A minibinder against a bacterial FMN-binding domain-containing protein

The binder covers a small patch of strand and loop on a bacterial FMN-binding domain-containing protein, where a tryptophan and an arginine lie beside several alanines. Everything said here about structures and binding outcomes comes from computational prediction, not from measurement.

Target sequence: MAHLRMLILLALAFPAWGADQEAEITRFLGETFGKPPAAETLWLAGDLQPAVRGILEHDYPAARVRYWRAGTRSAWVLNEIGKEMPITVGIVIKDGVIERVKVLVYRESRGWEVKSPVFTAQFSGAKLNSGKKLDKQIDGISGATLSVRALNRLTRLALLLDRHANTGGKP

Starting binder sequence: MEKMSMEEFNEFLPSWVEQLKEMYEAGNLSEKEFTKFVDRKQEETGLEMPPEFQLILFGAYKKIAQ

Modelled complex:
């Protein structure tokens, strides 16, 4: 009985975390594509590494990312530290332009305002300029500076990765 | 899951490179098959492969597939 209770506690700690994130990803992909295409993998390797570091100011904490593509529309699920915990963000790009941003998982008690559709709608229509910045100004949120920075970094990253995936791996 | 150490990775690497070469010679090594290979090695060892080791192995795959 002790072994069963210990396994139950471990299962609740791990499956709930992963299952919650995967459910949000599934909803996001359904909203984006209806019937989502098969996931693809982009390895964050070679000449892509310094570009990623230039945007994030650190390495991405995984060697590869998943993405989904139908024609010129792509969806990216990416993570970035806000204040202390990762923010999981879904980003839809069509023809090299941000179509939609959705915060899928937010893990802190403060800064949740970045989840607001009013805030995330600001990213729609944004593109990556030659300096790897958004070509639109995004108005921040008082008291959520680090979470806003995270969304800024992740939208720039998604645009970079989409461009890279469309060029067959050439920078 | 326990993270793979540098010592463990270095012990596995020669065999894994030989397996990748065999896959290439058999016409069965693409980026998709390489990705599956990395996932299998984590399952087989029960160890999480840190991103830096995955990227080292990716570099080896790219050299083989040149």
């Amino acid at each position: 009985m002790a072994h069963l209770r210990m396994l139950i506690l471990l299962a609740l700690a791990f499956p709930a975390w992963g299952a919650d994130q995967e459910a949000e990803i599934t909803r996001f992909l359904g909203e984006t594509f209806g019937k989502p295409p098969a996931a693809e993998t982009l390895w964050l390797a070679g000449d892509l590494q310094p570009a990623v570091r230039g945007i994030l100011e650190h390495d991405y904490p995984a060697a590869r990312v998943r993405y989904w593509r139908a024609g010129t529309r792509s969806a990216w699920v990416l993570n970035e530290i806000g204040k202390e915990m990762p923010i999981t963000v879904g980003i839809v790009i069509k023809d090299g332009v941000i179509e939609r941003v959705k915060v899928l998982v937010y893990r802190e008690s403060r800064g949740w305002e970045v989840k607001s559709p009013v805030f995330t709608a600001q990213f729609s229509g944004a593109k990556l300029n030659s300096g790897k910045k958004l070509d639109k100004q995004i108005d921040g949120i008082s008291g959520a500076t680090l979470s806003v920075r995270a969304l800024n970094r992740l939208t720039r990253l998604a645009l970079l990765l989409d461009r890279h995936a469309n060029t067959g791996g050439k920078p | 899951m326990e993270k793979m150490s540098m010592e463990e990775f270095n012990e596995f690497l020669p065999s894994w490179v030989e397996q990748l070469k065999e896959m290439y010679e058999a016409g069965n090594l693409s980026e998709k098959e390489f990705t599956k290979f990395v996932d299998r090695k984590q399952e087989e060892t029960g160890l999480e492969m840190p991103p830096e080791f995955q990227l080292i192995l990716f570099g080896a795959y790219k050299k083989i597939a040149q």

The 66-residue binder meets this patch with its second and third helices. From helix 2, E31, F34 and V38 lie against target W43, T35 hydrogen-bonds to it, and D39 forms a salt bridge with target R64. From helix 3, P51, L55 and F58 between them cover target A45, A62 and A63, with F58 also reaching W43. Binder Q54 touches target W43 and A63 and hydrogen-bonds to R64. Each mutant is made from and compared with the reference, meaning the best design so far, which at first is the starting binder.

Mutant 1. Against the target, the form with E11S, Q42N and Q54E is predicted to perform far worse than the reference. Before the changes, binder E11 on helix 1 has no lasting target contact, Q42 on helix 2 grazes target R64, and Q54 sits among target W43, A63 and R64. The mutant cannot be placed reliably on the target, so its contacts are unknown, and the loss cannot be assigned to any one change.

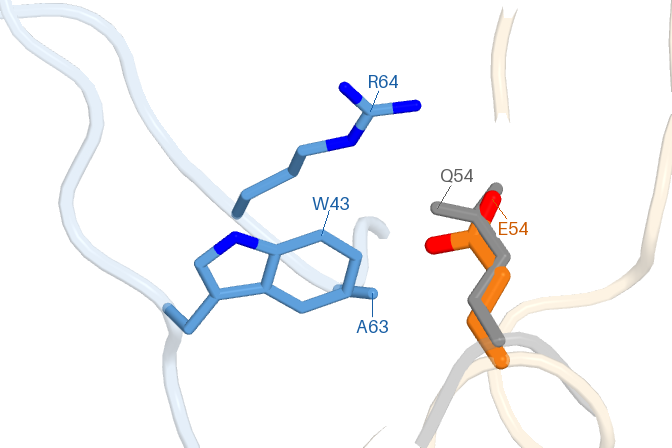
Binder change Q54E with target W43, A63 and R64, in the close-up colours of gray for the old side chain, orange for the new one and blue for target residues. Each close-up shows one of several predicted models, with close polar atoms joined by dashes; the text follows the consensus of the predictions, so the two can differ.

Mutant 2. Per the model, Q42N alone probably impairs recognition of the target severely. Asparagine keeps the amide of glutamine on a side chain one carbon shorter. The faint contact with target R64 disappears and the binder shifts on the target, though so slight a contact hardly explains so large a loss.

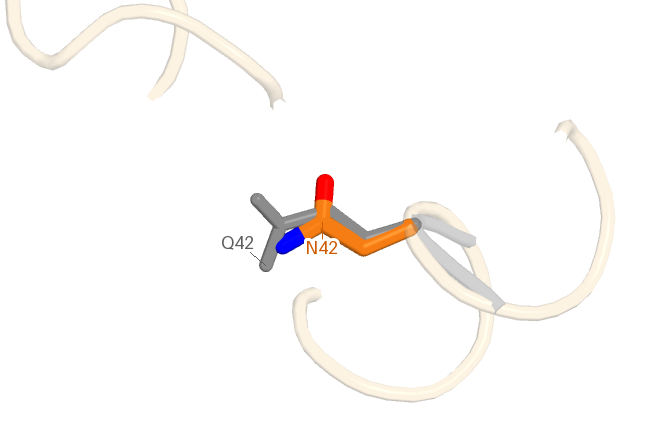
Binder change Q42N, with no target residue near enough to draw.

Mutant 3. M1Q weakens predicted binding to the target. The position lies in a loop at the binder's N-terminus, and neither the nonpolar methionine nor the polar glutamine holds a contact with the target. The contacts do not account for this result.

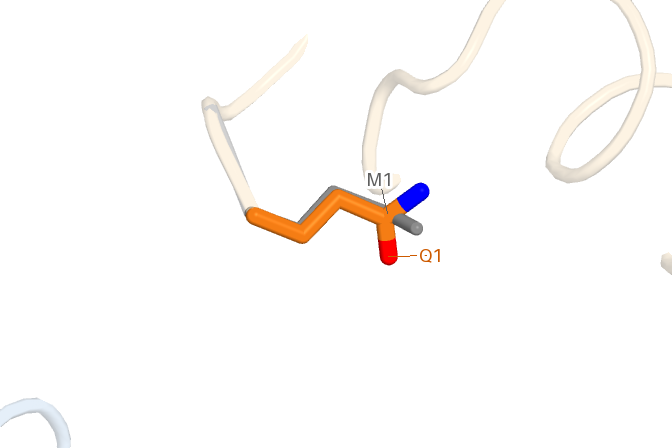
Binder change M1Q, with no target residue near enough to draw.

Mutant 4. The binder is altered by Q42N, E52K and A65V, and its modelled grip on the target tightens. Binder N42 again gives up the light touch on target R64, while positions 52 and 65 on helix 3 have no persistent target contact before or after. The charge reversal and the larger nonpolar side chain may act indirectly, but their shares cannot be separated here. A change that is harmful alone, Q42N, can evidently be part of a favorable combination. All three changes are carried forward in the new reference.

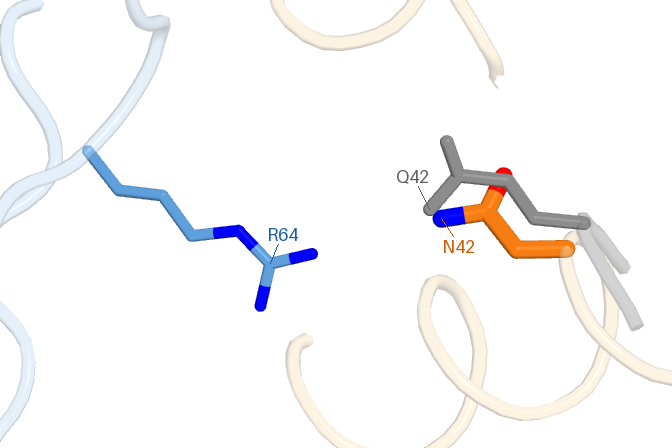
Binder change Q42N with target R64.

Mutant 5. The form with T35Q, V38W and F58I is computed to perform far worse against the target than the reference. All three original residues meet target W43: T35 through a hydrogen bond, V38 and F58 through packing, with F58 also covering target A45. No dependable bound arrangement emerges for the mutant. Enlarging two side chains while shrinking the third plausibly spoils the fit around the tryptophan, although no single change can be blamed.

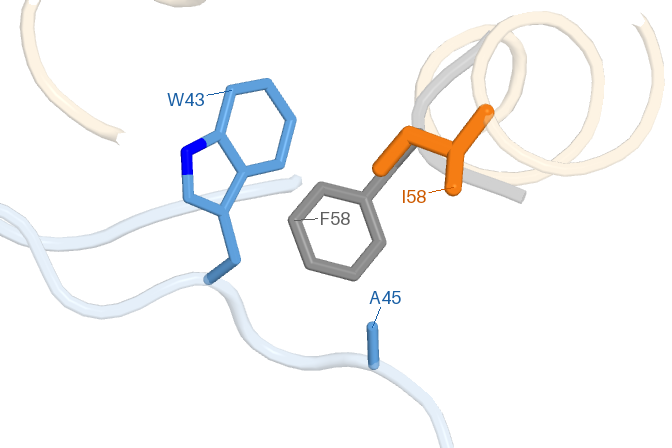
Binder change F58I with target W43 and A45.

Mutant 6. According to the model, L55V probably does great harm to recognition of the target. On binder helix 3, leucine rests against target A45 and A63, whereas valine only brushes these two and target L44 and Q49. Alanines project very little from a surface, so the binder likely has to supply the reach, and the shorter, branched valine falls short.

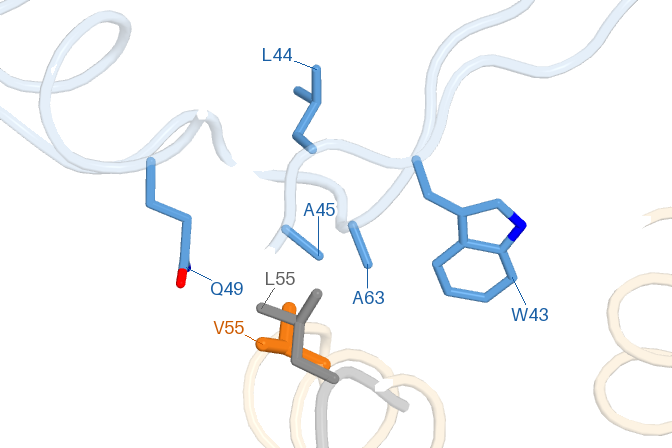
Binder change L55V with target W43, L44, A45, Q49 and A63.

Mutant 7. Together, T35Q, D39E and P51A greatly weaken predicted binding. In the reference, binder T35 hydrogen-bonds to target W43, D39 pairs with target R64, and P51 lies on target A62 and A63. The mutant has no trustworthy position on the target. Longer side chains at 35 and 39 may misplace their polar groups, and alanine offers less packing surface than proline, but these effects are not separated.

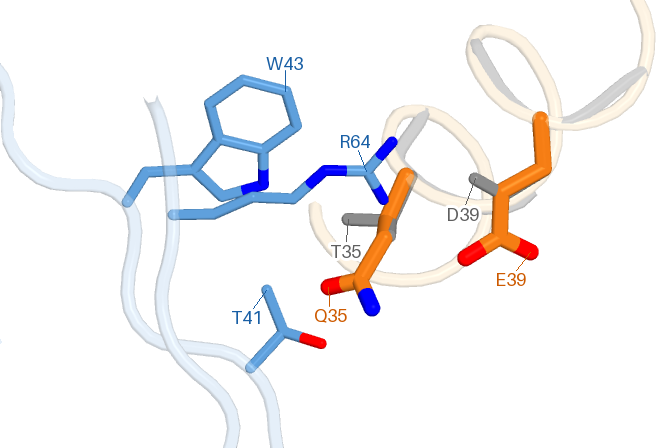
Binder changes T35Q and D39E with target T41, W43 and R64.

Mutant 8. The binder is altered by K52E, and its predicted grip on the target loosens. This restores the starting glutamate while keeping N42 and V65, so it shows that lysine at 52 helps in this background. Neither residue makes a stable target contact. An effect on overall charge or on the binder's own helices is possible, but the contacts give no answer.

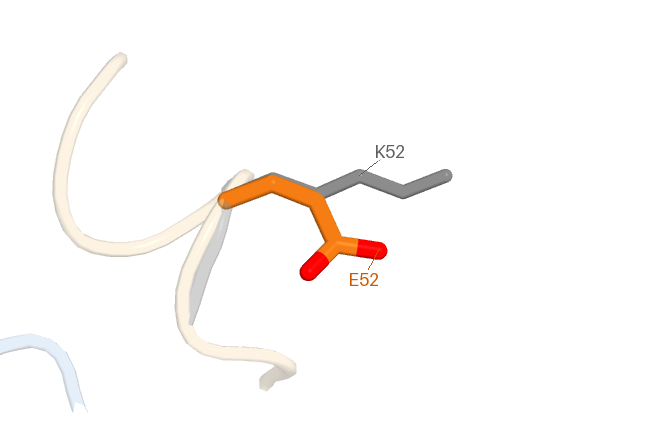
Binder change K52E, with no target residue near enough to draw.

Mutant 9. Against the target, the Q54A form is expected to perform far worse than the reference. Binder Q54 spans the patch, lying against target W43 and A63 and hydrogen-bonding to R64. With alanine, the model finds no convincing way to seat the binder. A methyl group presumably can neither fill this space nor offer the arginine a polar partner.

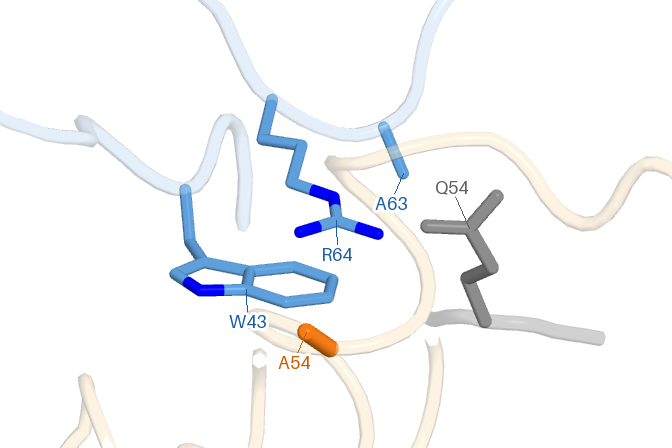
Binder change Q54A with target W43, A63 and R64.

Mutant 10. Per the model, T35L probably impairs recognition of the target by a wide margin. Threonine on binder helix 2 hydrogen-bonds to target W43, and the leucine mutant's placement is too uncertain to read contacts from. Leucine is bulkier and has no hydroxyl, so a lost hydrogen bond, crowding or both could be responsible.

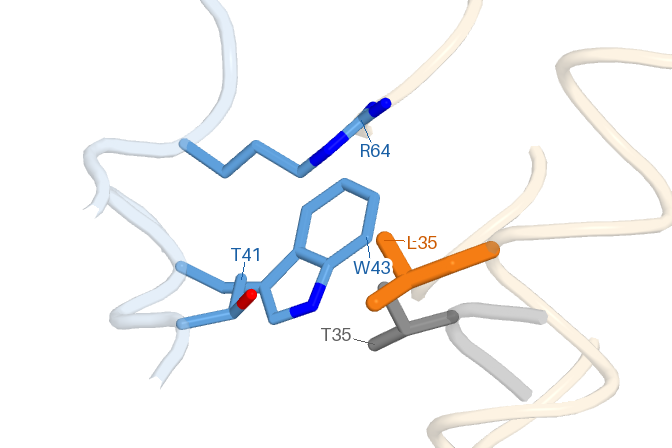
Binder change T35L with target T41, W43 and R64.

Mutant 11. F58M leaves predicted binding to the target about unchanged. Phenylalanine on binder helix 3 contacts target W43 and A45, and methionine keeps only the contact with W43. This suggests that a long, flexible nonpolar side chain can stand in for the aromatic ring. With no clear gain, the reference keeps F58.

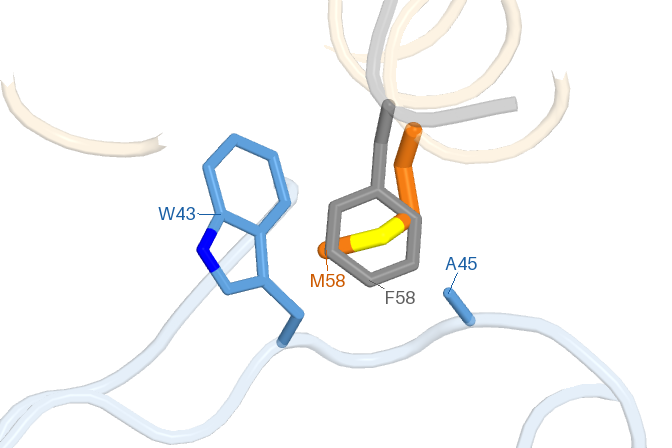
Binder change F58M with target W43 and A45.

Mutant 12. The binder is altered by E31I, which loosens its computed grip on the target. At this helix 2 position, both glutamate and isoleucine lie against target W43, so the contacts alone do not explain the loss. Glutamate may suit the site because its flexible stem can touch the ring while its charged end stays in water.

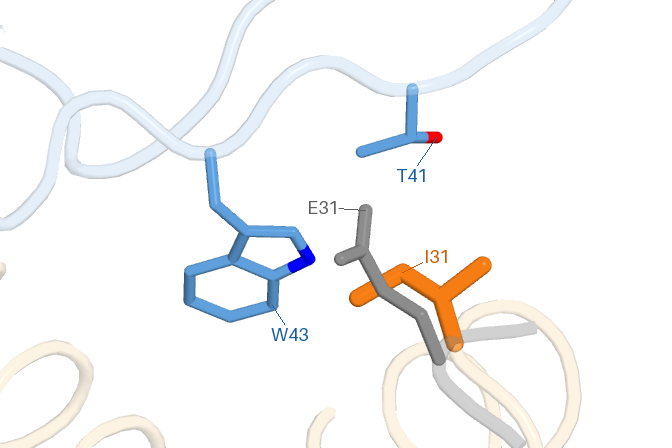
Binder change E31I with target T41 and W43.

Mutant 13. The L55W form is predicted to fare far worse against the target than the reference. Binder L55 fits against target A45 and A63, but with tryptophan no reliable complex is found, possibly because the double ring holds the helix off the surface. Taken with L55V, this points to a narrow size preference, since both a smaller and a larger nonpolar residue do badly.

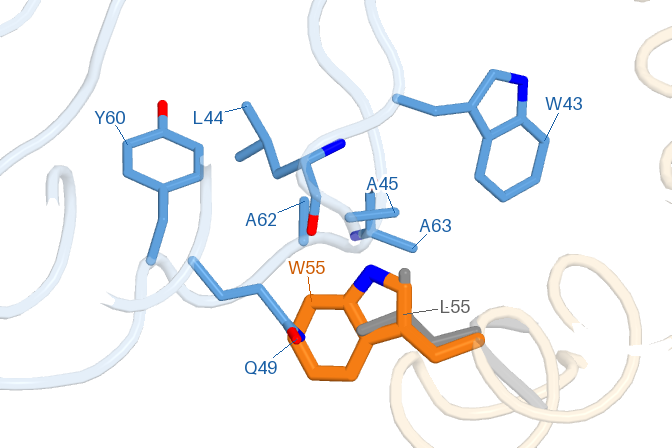
Binder change L55W with target W43, L44, A45, Q49, Y60, A62 and A63.

Mutant 14. In the model, F34Y probably impairs recognition of the target severely. Phenylalanine on binder helix 2 presses against target W43, and the tyrosine mutant cannot be positioned with any certainty. The only addition is a hydroxyl, which suggests that the tip of the ring sits where there is no room or no partner for a polar group.

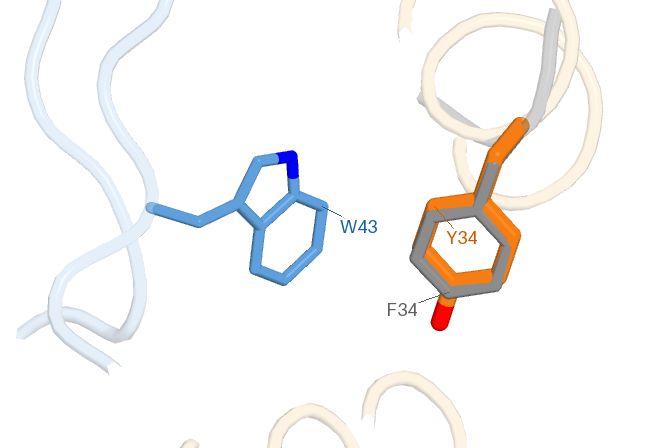
Binder change F34Y with target W43.

Mutant 15. T35E weakens modelled binding to the target. Glutamate gives up threonine's hydrogen bond to target W43, forms one to target T41, and lies against both. Elsewhere, binder V38 and Q54 lose their packing with W43, and Q54 loses its hydrogen bond to target R64. The longer side chain appears to gain its new partner at the expense of the fit across the rest of the patch.

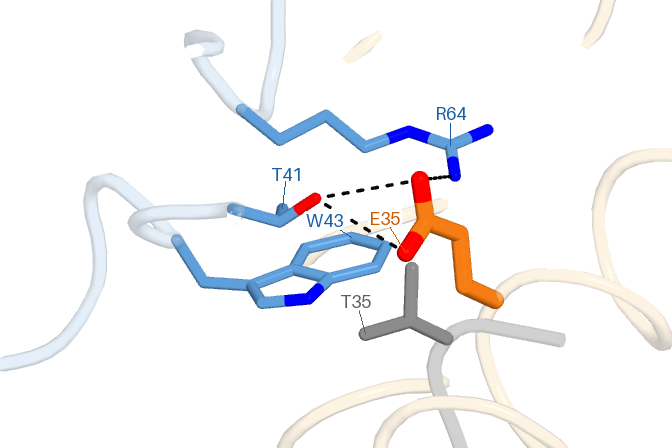
Binder change T35E with target T41, W43 and R64.

Mutant 16. The binder is altered by Q54E, and its predicted grip on the target is thereby tightened. Glutamate has nearly the shape of glutamine and keeps the packing against target W43 and A63, while the hydrogen bond to target R64 becomes a salt bridge. Adding a complementary charge without disturbing the fit likely explains the gain. The same change was part of mutant 1, where its companions or the different background presumably masked its value. E54 is carried forward in the new reference.

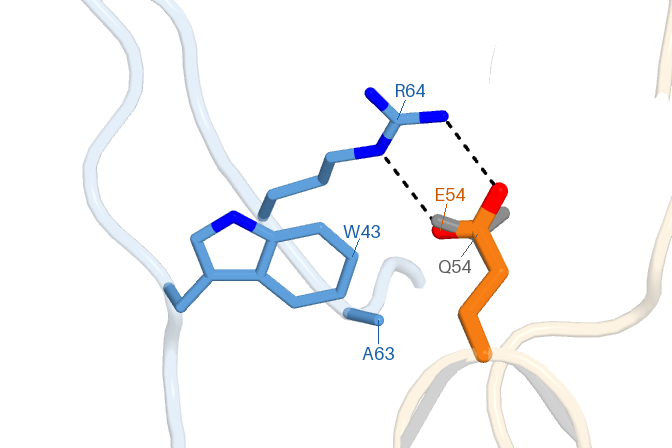
Binder change Q54E with target W43, A63 and R64.

Mutant 17. Against the target, the form with M1V, E31K and E54L is computed to perform far worse than the reference. Beforehand, binder M1 only skims target F14, E31 rests on target W43, and E54 holds the salt bridge to target R64. The mutant yields no credible bound position. Leucine cannot pair with arginine, and lysine reverses the charge at 31, but the cost of each change is unknown.

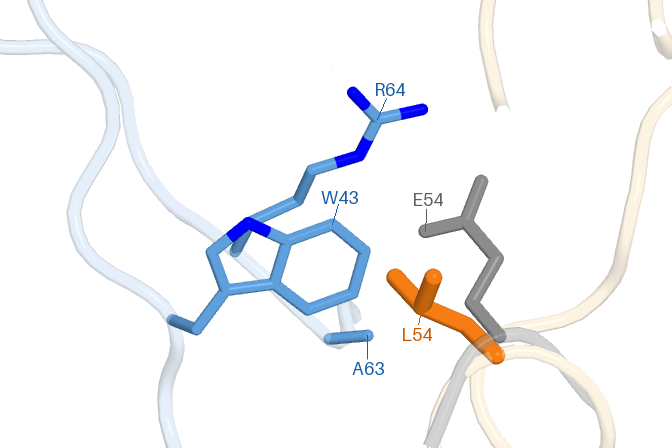
Binder change E54L with target W43, A63 and R64.

Mutant 18. Per the model, the combination of E31D, F34V and D39I probably does great damage to recognition of the target. On binder helix 2, the shorter D31 scarcely reaches target W43, V34 still meets it with a smaller side chain, and I39 trades the salt bridge to target R64 for a glancing contact. Binder T35 gains a contact with R64, while V38 loses its contact with W43. Thinner packing and the missing charge pair could both contribute.

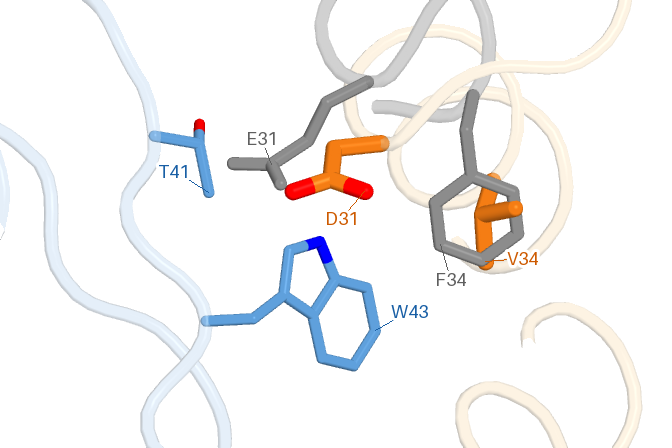
Binder changes E31D and F34V with target T41 and W43.

Mutant 19. F53A strengthens predicted binding to the target. Neither phenylalanine nor alanine at this helix 3 position has a sustained target contact, and nearby binder P51 even loses its contact with target A63. Removing the ring may let the helix settle differently, but the contacts do not explain the gain. A53 is carried forward in the new reference.

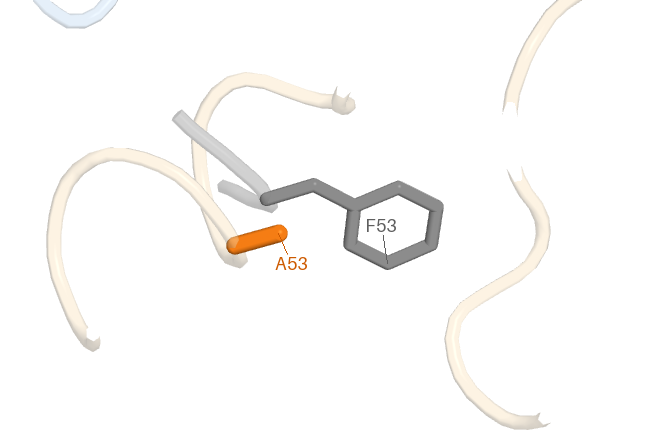
Binder change F53A, with no target residue near enough to draw.

The best design overall is mutant 19, which carries Q42N, E52K, F53A, Q54E and A65V. It is predicted to bind far better than the starting binder, and its interface is modelled with confidence.

Final binder sequence: MEKMSMEEFNEFLPSWVEQLKEMYEAGNLSEKEFTKFVDRKNEETGLEMPPKAELILFGAYKKIVQ

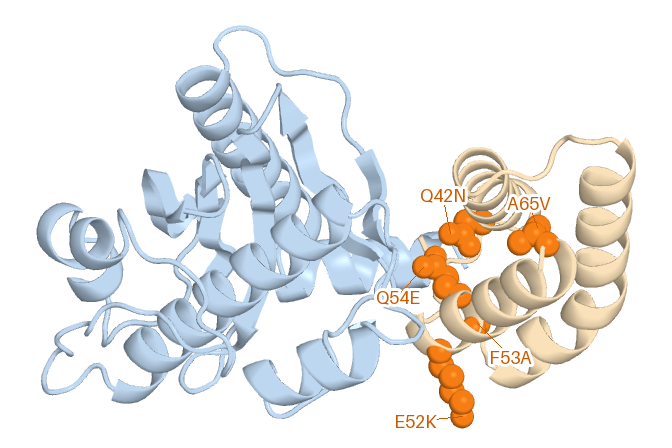
The whole final complex, with the target pale blue, the binder pale orange and the side chains that differ from the start as orange spheres.

The predictions favor a binder that surrounds target W43 and offers target R64 two acidic partners, D39 and E54. Around the tryptophan, they favor glutamate at binder position 31, phenylalanine at 34 and a small hydrogen-bonding threonine at 35, with either phenylalanine or methionine at 58. Over target A45 and A63, position 55 does best with a mid-sized nonpolar leucine. Binder V38 and P51 complete the packing, although they, like D39, are never changed alone. Away from the direct contacts, lysine at 52 and alanine at 53 are favored for reasons that remain unclear. The predictions argue against tyrosine at 34, larger side chains at 35, isoleucine at 31, cutting 54 back to alanine, and either shrinking or enlarging the leucine at 55.